# A nanobody against the ribonuclease P protein of Leptolinea

A glutamate on a short helical stretch, just after a proline, was the most distinctive residue of this site, since the starting nanobody met it with arginines from different loops. The target was the protein component of ribonuclease P from Leptolinea, or possibly one domain of it.

Target sequence: MKRRFRLTRSNDIKRVRRAGKSYAHPLVVLVVSTASENTHRIAIITGKSVGGAVERNLIRRRLRAICDHLLPEMKPGFEAVLIARGPSQKAEFRDLENVVSSVFQRAGLINISNG

Starting nanobody: QVQLVESGGGLVQAGDSLRLACAASGITEDLYVMGWFRQAPGKEREYIARIGIGNGYAYYADSVKGRYTISRDNAKNTAYLQMNSLKPEDTANYYCAARRYTGYGGYYGKYDYWGQGTQVTVSS

This is the structural model for those sequences.
Amino acid sequence: MKRRFRLTRSNDIKRVRRAGKSYAHPLVVLVVSTASENTHRIAIITGKSVGGAVERNLIRRRLRAICDHLLPEMKPGFEAVLIARGPSQKAEFRDLENVVSSVFQRAGLINISNG
Amino acid sequence: QVQLVESGGGLVQAGDSLRLACAASGITEDLYVMGWFRQAPGKEREYIARIGIGNGYAYYADSVKGRYTISRDNAKNTAYLQMNSLKPEDTANYYCAARRYTGYGGYYGKYDYWGQGTQVTVSS
Repeated sequence: MKRRFRLTRSNDIKRVRRAGKSYAHPLVVLVVSTASENTHRIAIITGKSVGGAVERNLIRRRLRAICDHLLPEMKPGFEAVLIARGPSQKAEFRDLENVVSSVFQRAGLINISNG
Repeated sequence: QVQLVESGGGLVQAGDSLRLACAASGITEDLYVMGWFRQAPGKEREYIARIGIGNGYAYYADSVKGRYTISRDNAKNTAYLQMNSLKPEDTANYYCAARRYTGYGGYYGKYDYWGQGTQVTVSS
């Protein structure tokens, strides 16, 4: 995921998590705040419930790859936090990709149908 | 309706660079993604790259990562594909495609509009 599309400052991540609207699934949670038209930044968070450092790094890499693939499809003007939940560590990559796509679609950031 | 016209193809030697352009005309206001595909003789059409019109985010196929760059000039409604370090395996007909926001699937889905293609031939 390109650096200009990353939400990296701790205070910004906290603000989005507190003030944003949540879109939950058993595998992930997406929290989204609206932002200026030129803003389209994503933070990826993995907690202890996902596992140890190896498991968290693997899931983080998978979620980054999924976001890289989806970002061209997204509307600008948002800041988001994508949070991996414990069951995501056992998910197949394709299932995880479908789930992440669905939460972005529910948030109104992607308009992709299963055609 | 939207029309896509590719240009910039030609014959080059291995190691050369080439820049393709895809100009979009017509009712372009709801175009959301522009992309490039290629088809070599006897092979299936292969995804190369795409760019989000609104956010400028680019995504590349593994086969071209590091060698190709997709970009867009919003004022000209034109997408570009800069191709560097060209190989004979890159020889193909190169197609521009575009998708509306309300169209079907951007991941593996169908694009709404296609150009006629421009030939790129890379000699050894």

All structures and effects on binding described here came from a predictive model, and none was measured in a laboratory. Residues are numbered sequentially along each chain, without an antibody numbering scheme. A script chose the substitutions, always in the binder, and each variant was built on and compared with the incumbent, the best design up to that point.

## The surface around the target's Pro72 and Glu73

The first variant changed valine 33 to tryptophan, asparagine 55 to leucine and tyrosine 104 to glutamine, and it scored far below the starting design. The model could not place it reliably. In CDR1, Val33 had rested against the target's Glu73, while Tyr104 in CDR3 had touched the target's terminal Gly115. Asn55 in CDR2 had lain against the target's Phe5 and His40 and hydrogen-bonded to the backbone of Leu71 and Met74. Leucine resembles asparagine in shape but lacks its amide, so losing those bonds may have contributed.

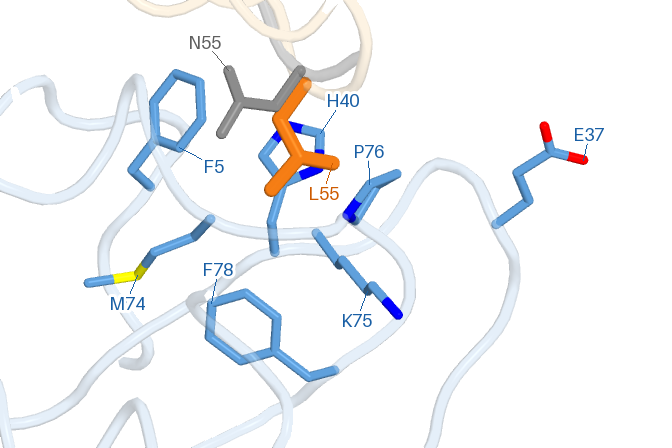
Asparagine 55 to leucine, laid onto the earlier pose near the target's Phe5, His40 and Met74, with the old side chain gray, the new one orange and target residues blue. In every panel, a dashed line is a polar contact in that particular model; the text follows the consensus of the predictions, so the two can differ.

Changing glycine 56 to asparagine and tyrosine 59 to glycine sent computed binding sharply down, leaving no dependable pose. The backbone of Gly56 had hydrogen-bonded to the target's Arg4, and the ring of Tyr59 had covered the target's Asp68 and His69. Glycine offered nothing to replace that ring, and a side chain at 56 may have strained the CDR2 turn.

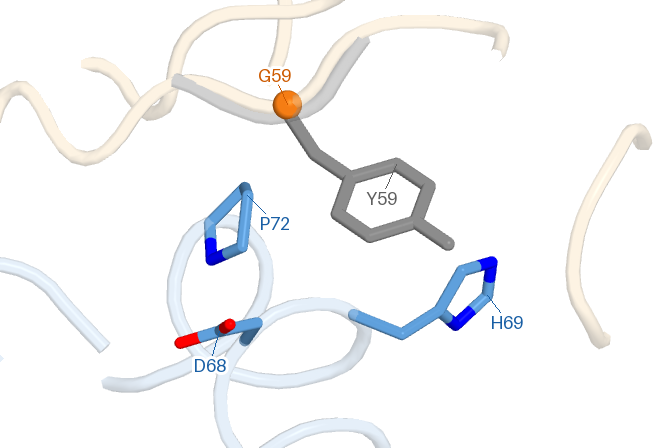
Tyrosine 59 to glycine, overlaid on the earlier pose with the target's Asp68, His69 and Pro72.

With arginine 99 to histidine and tyrosine 107 to glutamate, both in CDR3, the design ranked lower, and its placement was uncertain. Arg99 had formed a salt bridge with the target's Glu73, which the shorter, mostly neutral histidine would struggle to keep. Tyr107 had leaned on the target's His69 and Glu97 and hydrogen-bonded to the latter. A glutamate there would probably have faced a like charge.

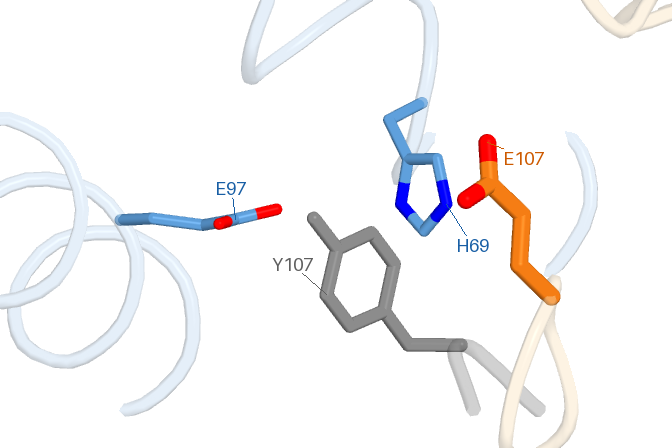
Tyrosine 107 to glutamate, set on the earlier pose beside the target's His69 and Glu97.

Valine 33 to lysine, tyrosine 107 to histidine and tyrosine 108 to lysine together scored far below the incumbent, with no trustworthy complex. Tyr108 had made no steady contact, so the direct disturbances were at Val33, against the target's Glu73, and Tyr107, against its His69 and Glu97. Although lysine complements glutamate in charge, position 33 may have had too little room for it.

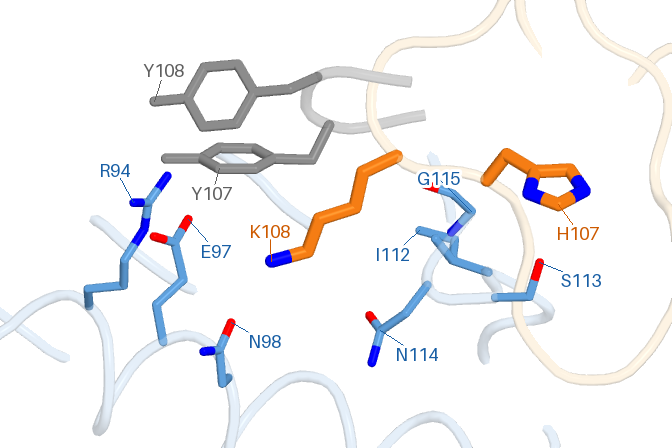
Tyrosine 108 to lysine and tyrosine 107 to histidine on the earlier pose, with the target's Arg94, Glu97 and Asn98.

Computed binding also fell steeply after glycine 52 to leucine and tyrosine 59 to lysine, and the model settled on no arrangement. Gly52 had only grazed the target's Pro72, but a glycine so near the target may mark a place where no side chain fits. Lysine at 59 might have paired with the target's Asp68, yet it gave up the flat ring that had lain over Asp68 and His69.

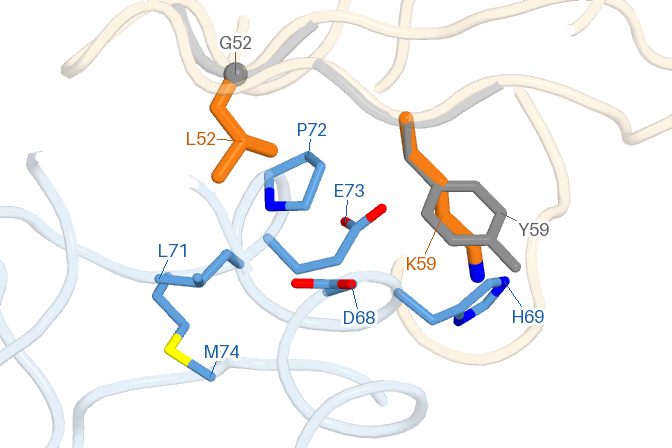
Tyrosine 59 to lysine and glycine 52 to leucine, superposed on the earlier pose with the target's Asp68, His69 and Pro72.

A variant combining isoleucine 51 to leucine, asparagine 55 to isoleucine and arginine 99 to lysine ranked much lower and could not be docked with confidence. Ile51 had been marginal, just brushing the target's Pro72. The likelier costs were the amide of Asn55, which had bound the target's backbone, and the forked guanidinium of Arg99. Lysine kept the charge for the target's Glu73 but offered less reach and a different bonding geometry.

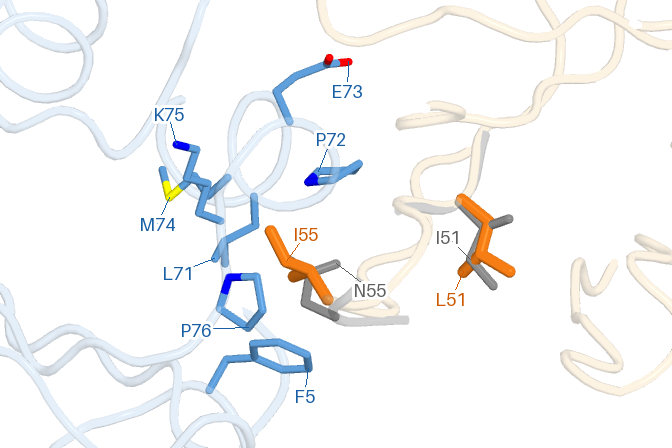
Asparagine 55 to isoleucine and isoleucine 51 to leucine on the earlier pose, near the target's Phe5, Leu71, Pro72 and Met74.

## CDR3 and the target's C-terminal region

Tyrosine 32 to leucine, tyrosine 101 to phenylalanine and tyrosine 104 to arginine produced a large drop in computed binding. No reliable pose emerged. Tyr32 and Tyr101 had both lain against the target's Lys75, and Tyr104 against its Gly115. Aromatic rings can cradle a lysine, but phenylalanine preserved one, and the old contacts did not reveal which change mattered.

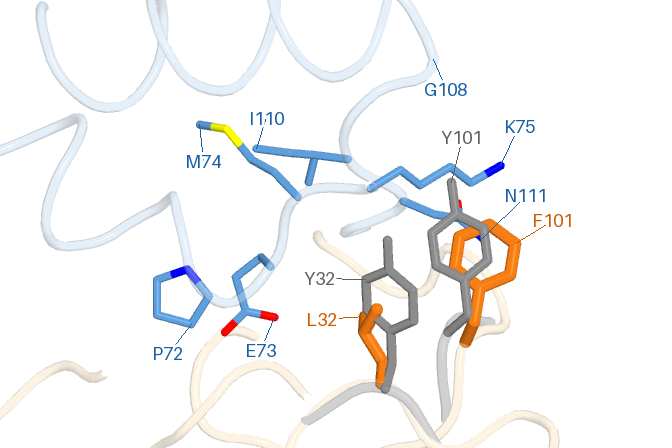
Tyrosine 101 to phenylalanine and tyrosine 32 to leucine, placed on the earlier pose by the target's Glu73, Lys75 and Asn111.

Tyrosine 104 to asparagine with tyrosine 108 to arginine scored far above the incumbent and replaced it. Where Tyr108 had lacked a lasting partner, Arg108 formed a salt bridge with the target's Glu97, although it also approached the like-charged Arg94. Asn104 gave up the contact with the target's Gly115 and only skimmed Ser113 and Asn114. The new charge pair may have helped, or the smaller residue at 104 may have let CDR3 settle against the target's tail. Both substitutions were carried forward, with their contributions unresolved.

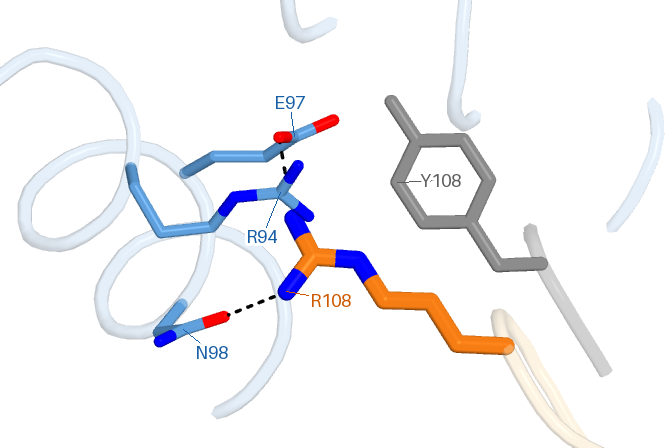
Tyrosine 108 to arginine, with the target's Arg94, Glu97 and Asn98.

## The CDR2 turn and the flanks of CDR3

Against this new incumbent, glycine 54 to proline, tyrosine 57 to leucine and glycine 106 to proline ranked far lower, with the binder's position left in doubt. Tyr57 had contacted the target's Lys2, Phe5, Asp68, Leu71 and Pro72 and hydrogen-bonded to Asp68. Leucine kept hydrophobic character but lost both ring and hydroxyl. Gly54 had sat lightly by the target's Pro76, and Gly106 by its Glu73, Asn111 and Ser113, where rigid prolines could have distorted the loops.

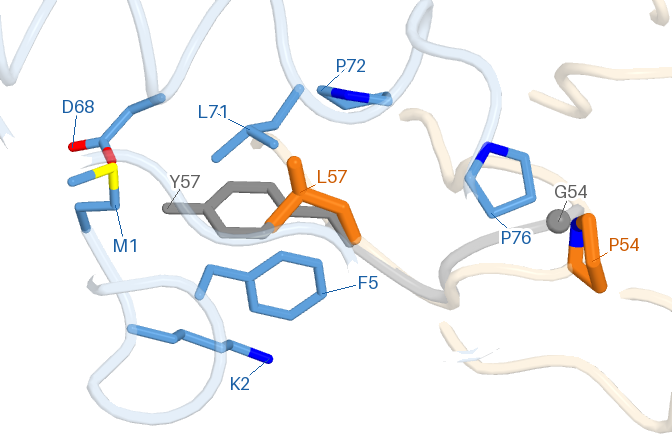
Tyrosine 57 to leucine and glycine 54 to proline, overlaid on the earlier pose with the target's Phe5, Asp68, Pro72 and Pro76.

Arginine 50 to tyrosine, paired with glycine 52 to leucine, took computed binding far down and yielded no credible pose. Arg50 in CDR2 had hydrogen-bonded to the backbone of the target's His69, run alongside Pro72 and formed a salt bridge with Glu73. Tyrosine could not supply that charge, and leucine at 52 again risked crowding Pro72.

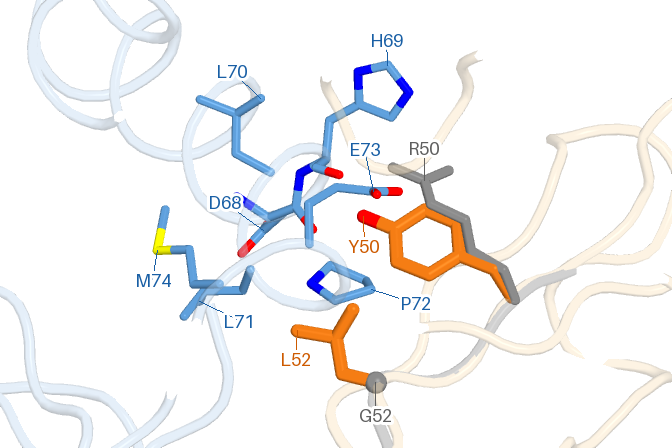
Arginine 50 to tyrosine and glycine 52 to leucine on the earlier pose, facing the target's His69, Pro72 and Glu73.

The variant bearing tyrosine 101 to aspartate and glycine 106 to glutamate scored well below the incumbent, a large loss with no secure geometry. Tyr101 had touched the target's Lys75 and Asn111, its backbone hydrogen-bonding to the latter. Gly106 had been near the target's Glu73, so a glutamate there plausibly added both bulk and repulsion.

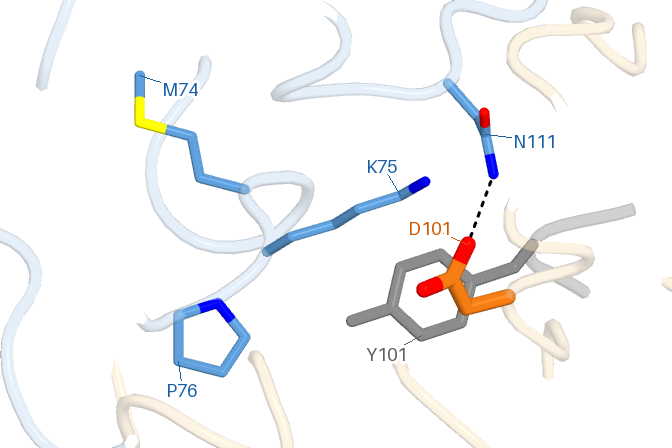
Tyrosine 101 to aspartate, with the target's Met74, Lys75, Pro76 and Asn111.

After asparagine 55 to arginine, threonine 102 to aspartate and glycine 109 to serine, the design ranked far lower and its binding mode was unresolved. Thr102 and Gly109 had made only glancing contact with the target's Asn111 and Ser113, respectively. Suspicion therefore fell on position 55, where arginine could donate hydrogen bonds but was probably too long to meet the target's backbone as asparagine had.

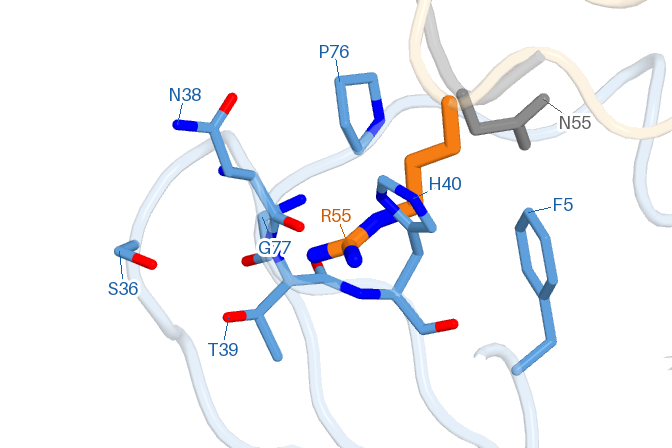
Asparagine 55 to arginine, laid over the earlier pose near the target's Phe5, His40 and Pro76.

Valine 33 to leucine and tyrosine 57 to glutamine lowered computed binding greatly, and the predicted complex was unreliable. Leucine enlarged the side chain pressed against the target's Glu73. Glutamine might still have hydrogen-bonded to the target's Asp68, but it lacked the broad face that Tyr57 had presented to Phe5, Leu71 and Pro72.

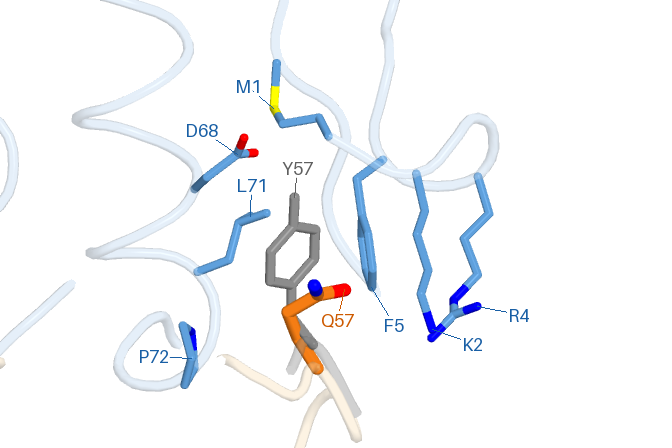
Tyrosine 57 to glutamine among the target's Phe5, Asp68, Leu71 and Pro72.

## The patch at His69 and Glu97 and its neighbours

Tyrosine 107 to threonine with glycine 109 to threonine scored below the incumbent. Tyr107 had spanned the target's His69, Leu70 and Glu97, with a hydrogen bond to Glu97, and Gly109 had lightly touched Ser113. Neither threonine kept a steady contact, and the binder's Arg108 no longer sat near the target's Arg94. Threonine at 107 was presumably too short to reach the helical surface, and relief from the like charge evidently did not compensate.

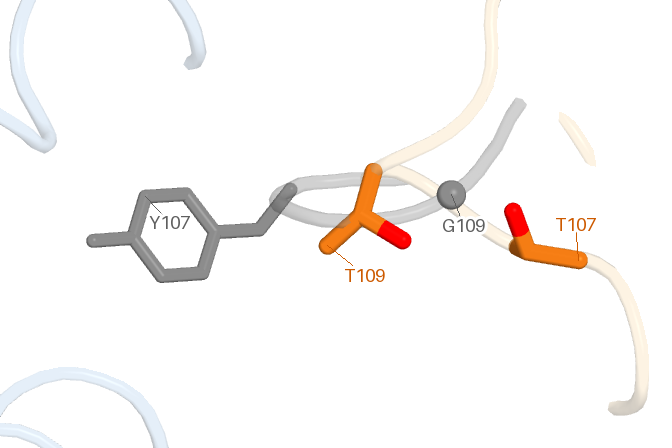
Tyrosine 107 to threonine and glycine 109 to threonine, with the old binder laid onto the new pose and no target residue close enough to draw.

Valine 33 to tyrosine and arginine 50 to tyrosine ranked far lower, without a convincing pose. Both original residues had contacted the target's Glu73, so the variant crowded rings around that carboxylate while removing the salt bridge from Arg50. Every replacement tried at 33 was larger than valine, which suggested limited space, though none was tested alone.

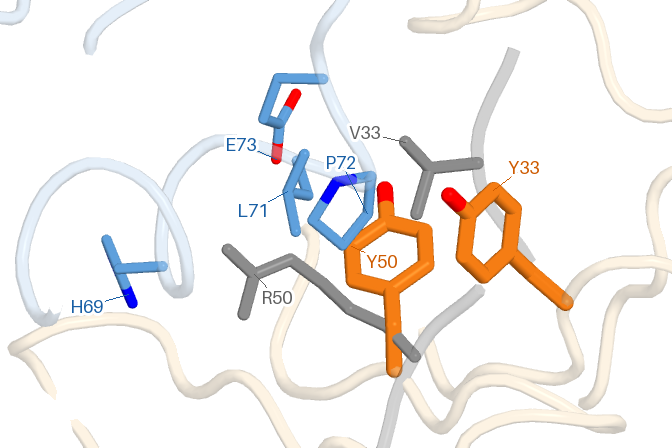
Arginine 50 to tyrosine and valine 33 to tyrosine, with the target's His69, Pro72 and Glu73.

With asparagine 55 to threonine and tyrosine 101 to leucine, computed binding dropped a long way and the placement became doubtful. Threonine was polar, but probably too short to reproduce the bonds from Asn55 to the backbone of the target's Leu71 and Met74. Leucine at 101 removed the ring that had met the target's Lys75 and Asn111, at a cost that could not be separated out.

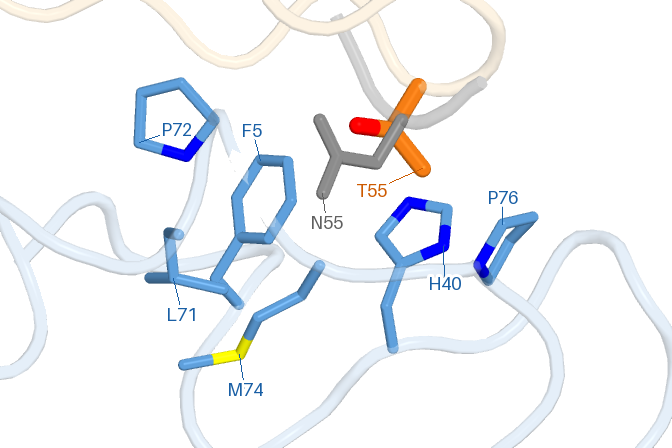
Asparagine 55 to threonine, set on the earlier pose with the target's Phe5, His40, Leu71 and Met74.

Tyrosine 32 to arginine, tyrosine 101 to lysine and tyrosine 107 to phenylalanine scored above the incumbent, and all were carried forward. Phe107 lost the hydrogen bond to the target's Glu97 but stayed against His69, Leu70 and Glu97 and also reached Ile66, suggesting that the ring mattered more than the hydroxyl. In the incumbent, Tyr32 had touched and hydrogen-bonded to the target's Glu73, whereas Arg32 lay along Glu73 and Lys75. Lys101 kept only a faint contact with the target's Asn111, while the binder's Gly105 gained a backbone-to-backbone hydrogen bond with that residue. Arg108 lost its salt bridge to Glu97, which was thus apparently dispensable. No single substitution could be credited.

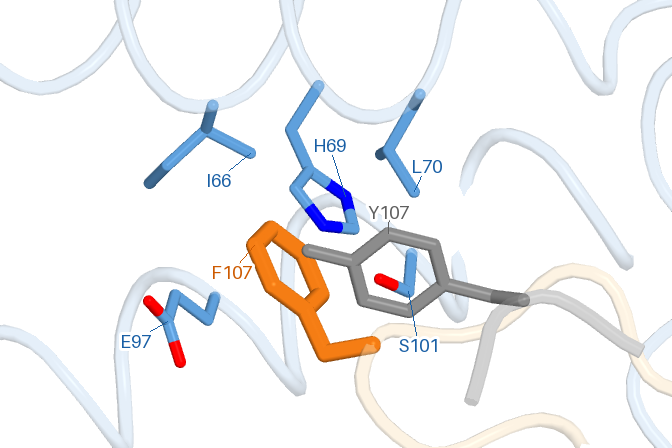
Tyrosine 107 to phenylalanine, with the old binder laid onto the new pose beside the target's Ile66, His69, Leu70 and Glu97.

Asparagine 55 to isoleucine, tyrosine 57 to aspartate and glycine 105 to proline ranked far below that design, and the model found no firm orientation. Isoleucine removed the amide that had bound the target's backbone. Aspartate replaced a ring with a negative charge beside the target's Asp68. Proline, lacking a backbone NH and restricting the loop, could have broken the bond from Gly105 to the target's Asn111.

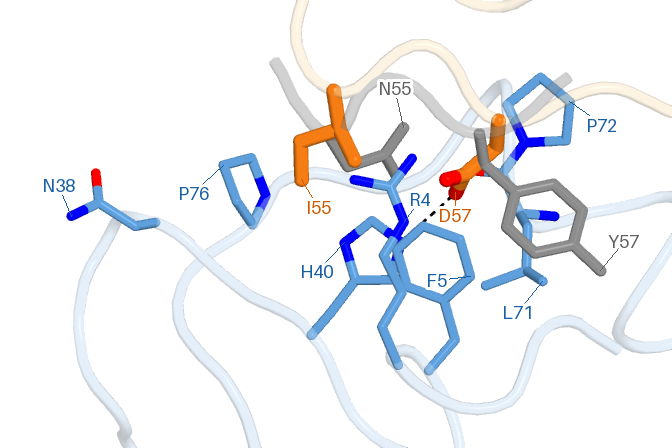
Asparagine 55 to isoleucine and tyrosine 57 to aspartate on the earlier pose, near the target's Phe5, His40, Leu71 and Pro72.

## What the target asked of a binder

The best design overall carried Arg32, Lys101, Asn104, Phe107 and Arg108. It ranked far above the start, and its interface was predicted with confidence.

Final nanobody: QVQLVESGGGLVQAGDSLRLACAASGITEDLRVMGWFRQAPGKEREYIARIGIGNGYAYYADSVKGRYTISRDNAKNTAYLQMNSLKPEDTANYYCAARRKTGNGGFRGKYDYWGQGTQVTVSS

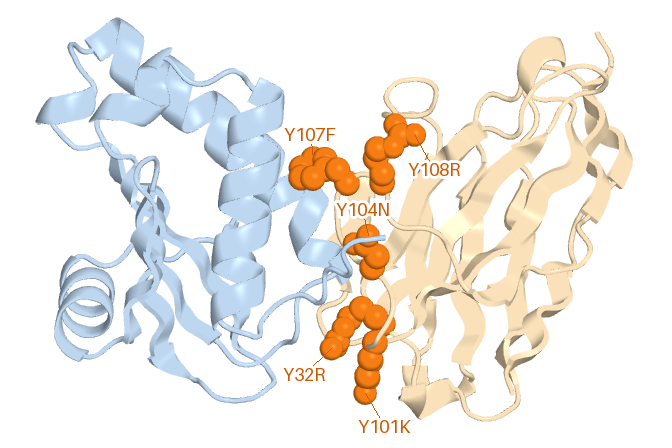
The whole final complex, with the target pale blue, the binder pale orange and the side chains that differ from the start as orange spheres.

The predictions favored a binder that surrounded the target's Glu73, with arginines at 50 and 99 forming salt bridges, a compact valine at 33 and Arg32 alongside. In CDR2 they favored the short amide of Asn55 for the backbone of the target's Leu71 and Met74, Tyr57 for Phe5, Asp68, Leu71 and Pro72, and Tyr59 over Asp68 and His69. In CDR3 they favored a six-membered aromatic ring at 107 against the target's Ile66, His69, Leu70 and Glu97. They also favored a loop whose backbone at Thr102, Gly103 and Gly105 hydrogen-bonded to the target's Asn111, with Asn104 against Ile112.

The features to avoid, by the same predictions, were bulk at 33 and 52, any tested replacement of Asn55, loss of the rings at 57, 59 or 107, prolines in place of loop glycines, and acidic side chains facing the target's Asp68, Glu73 or Glu97. Because every variant combined substitutions, these preferences remained inferences from computed patterns.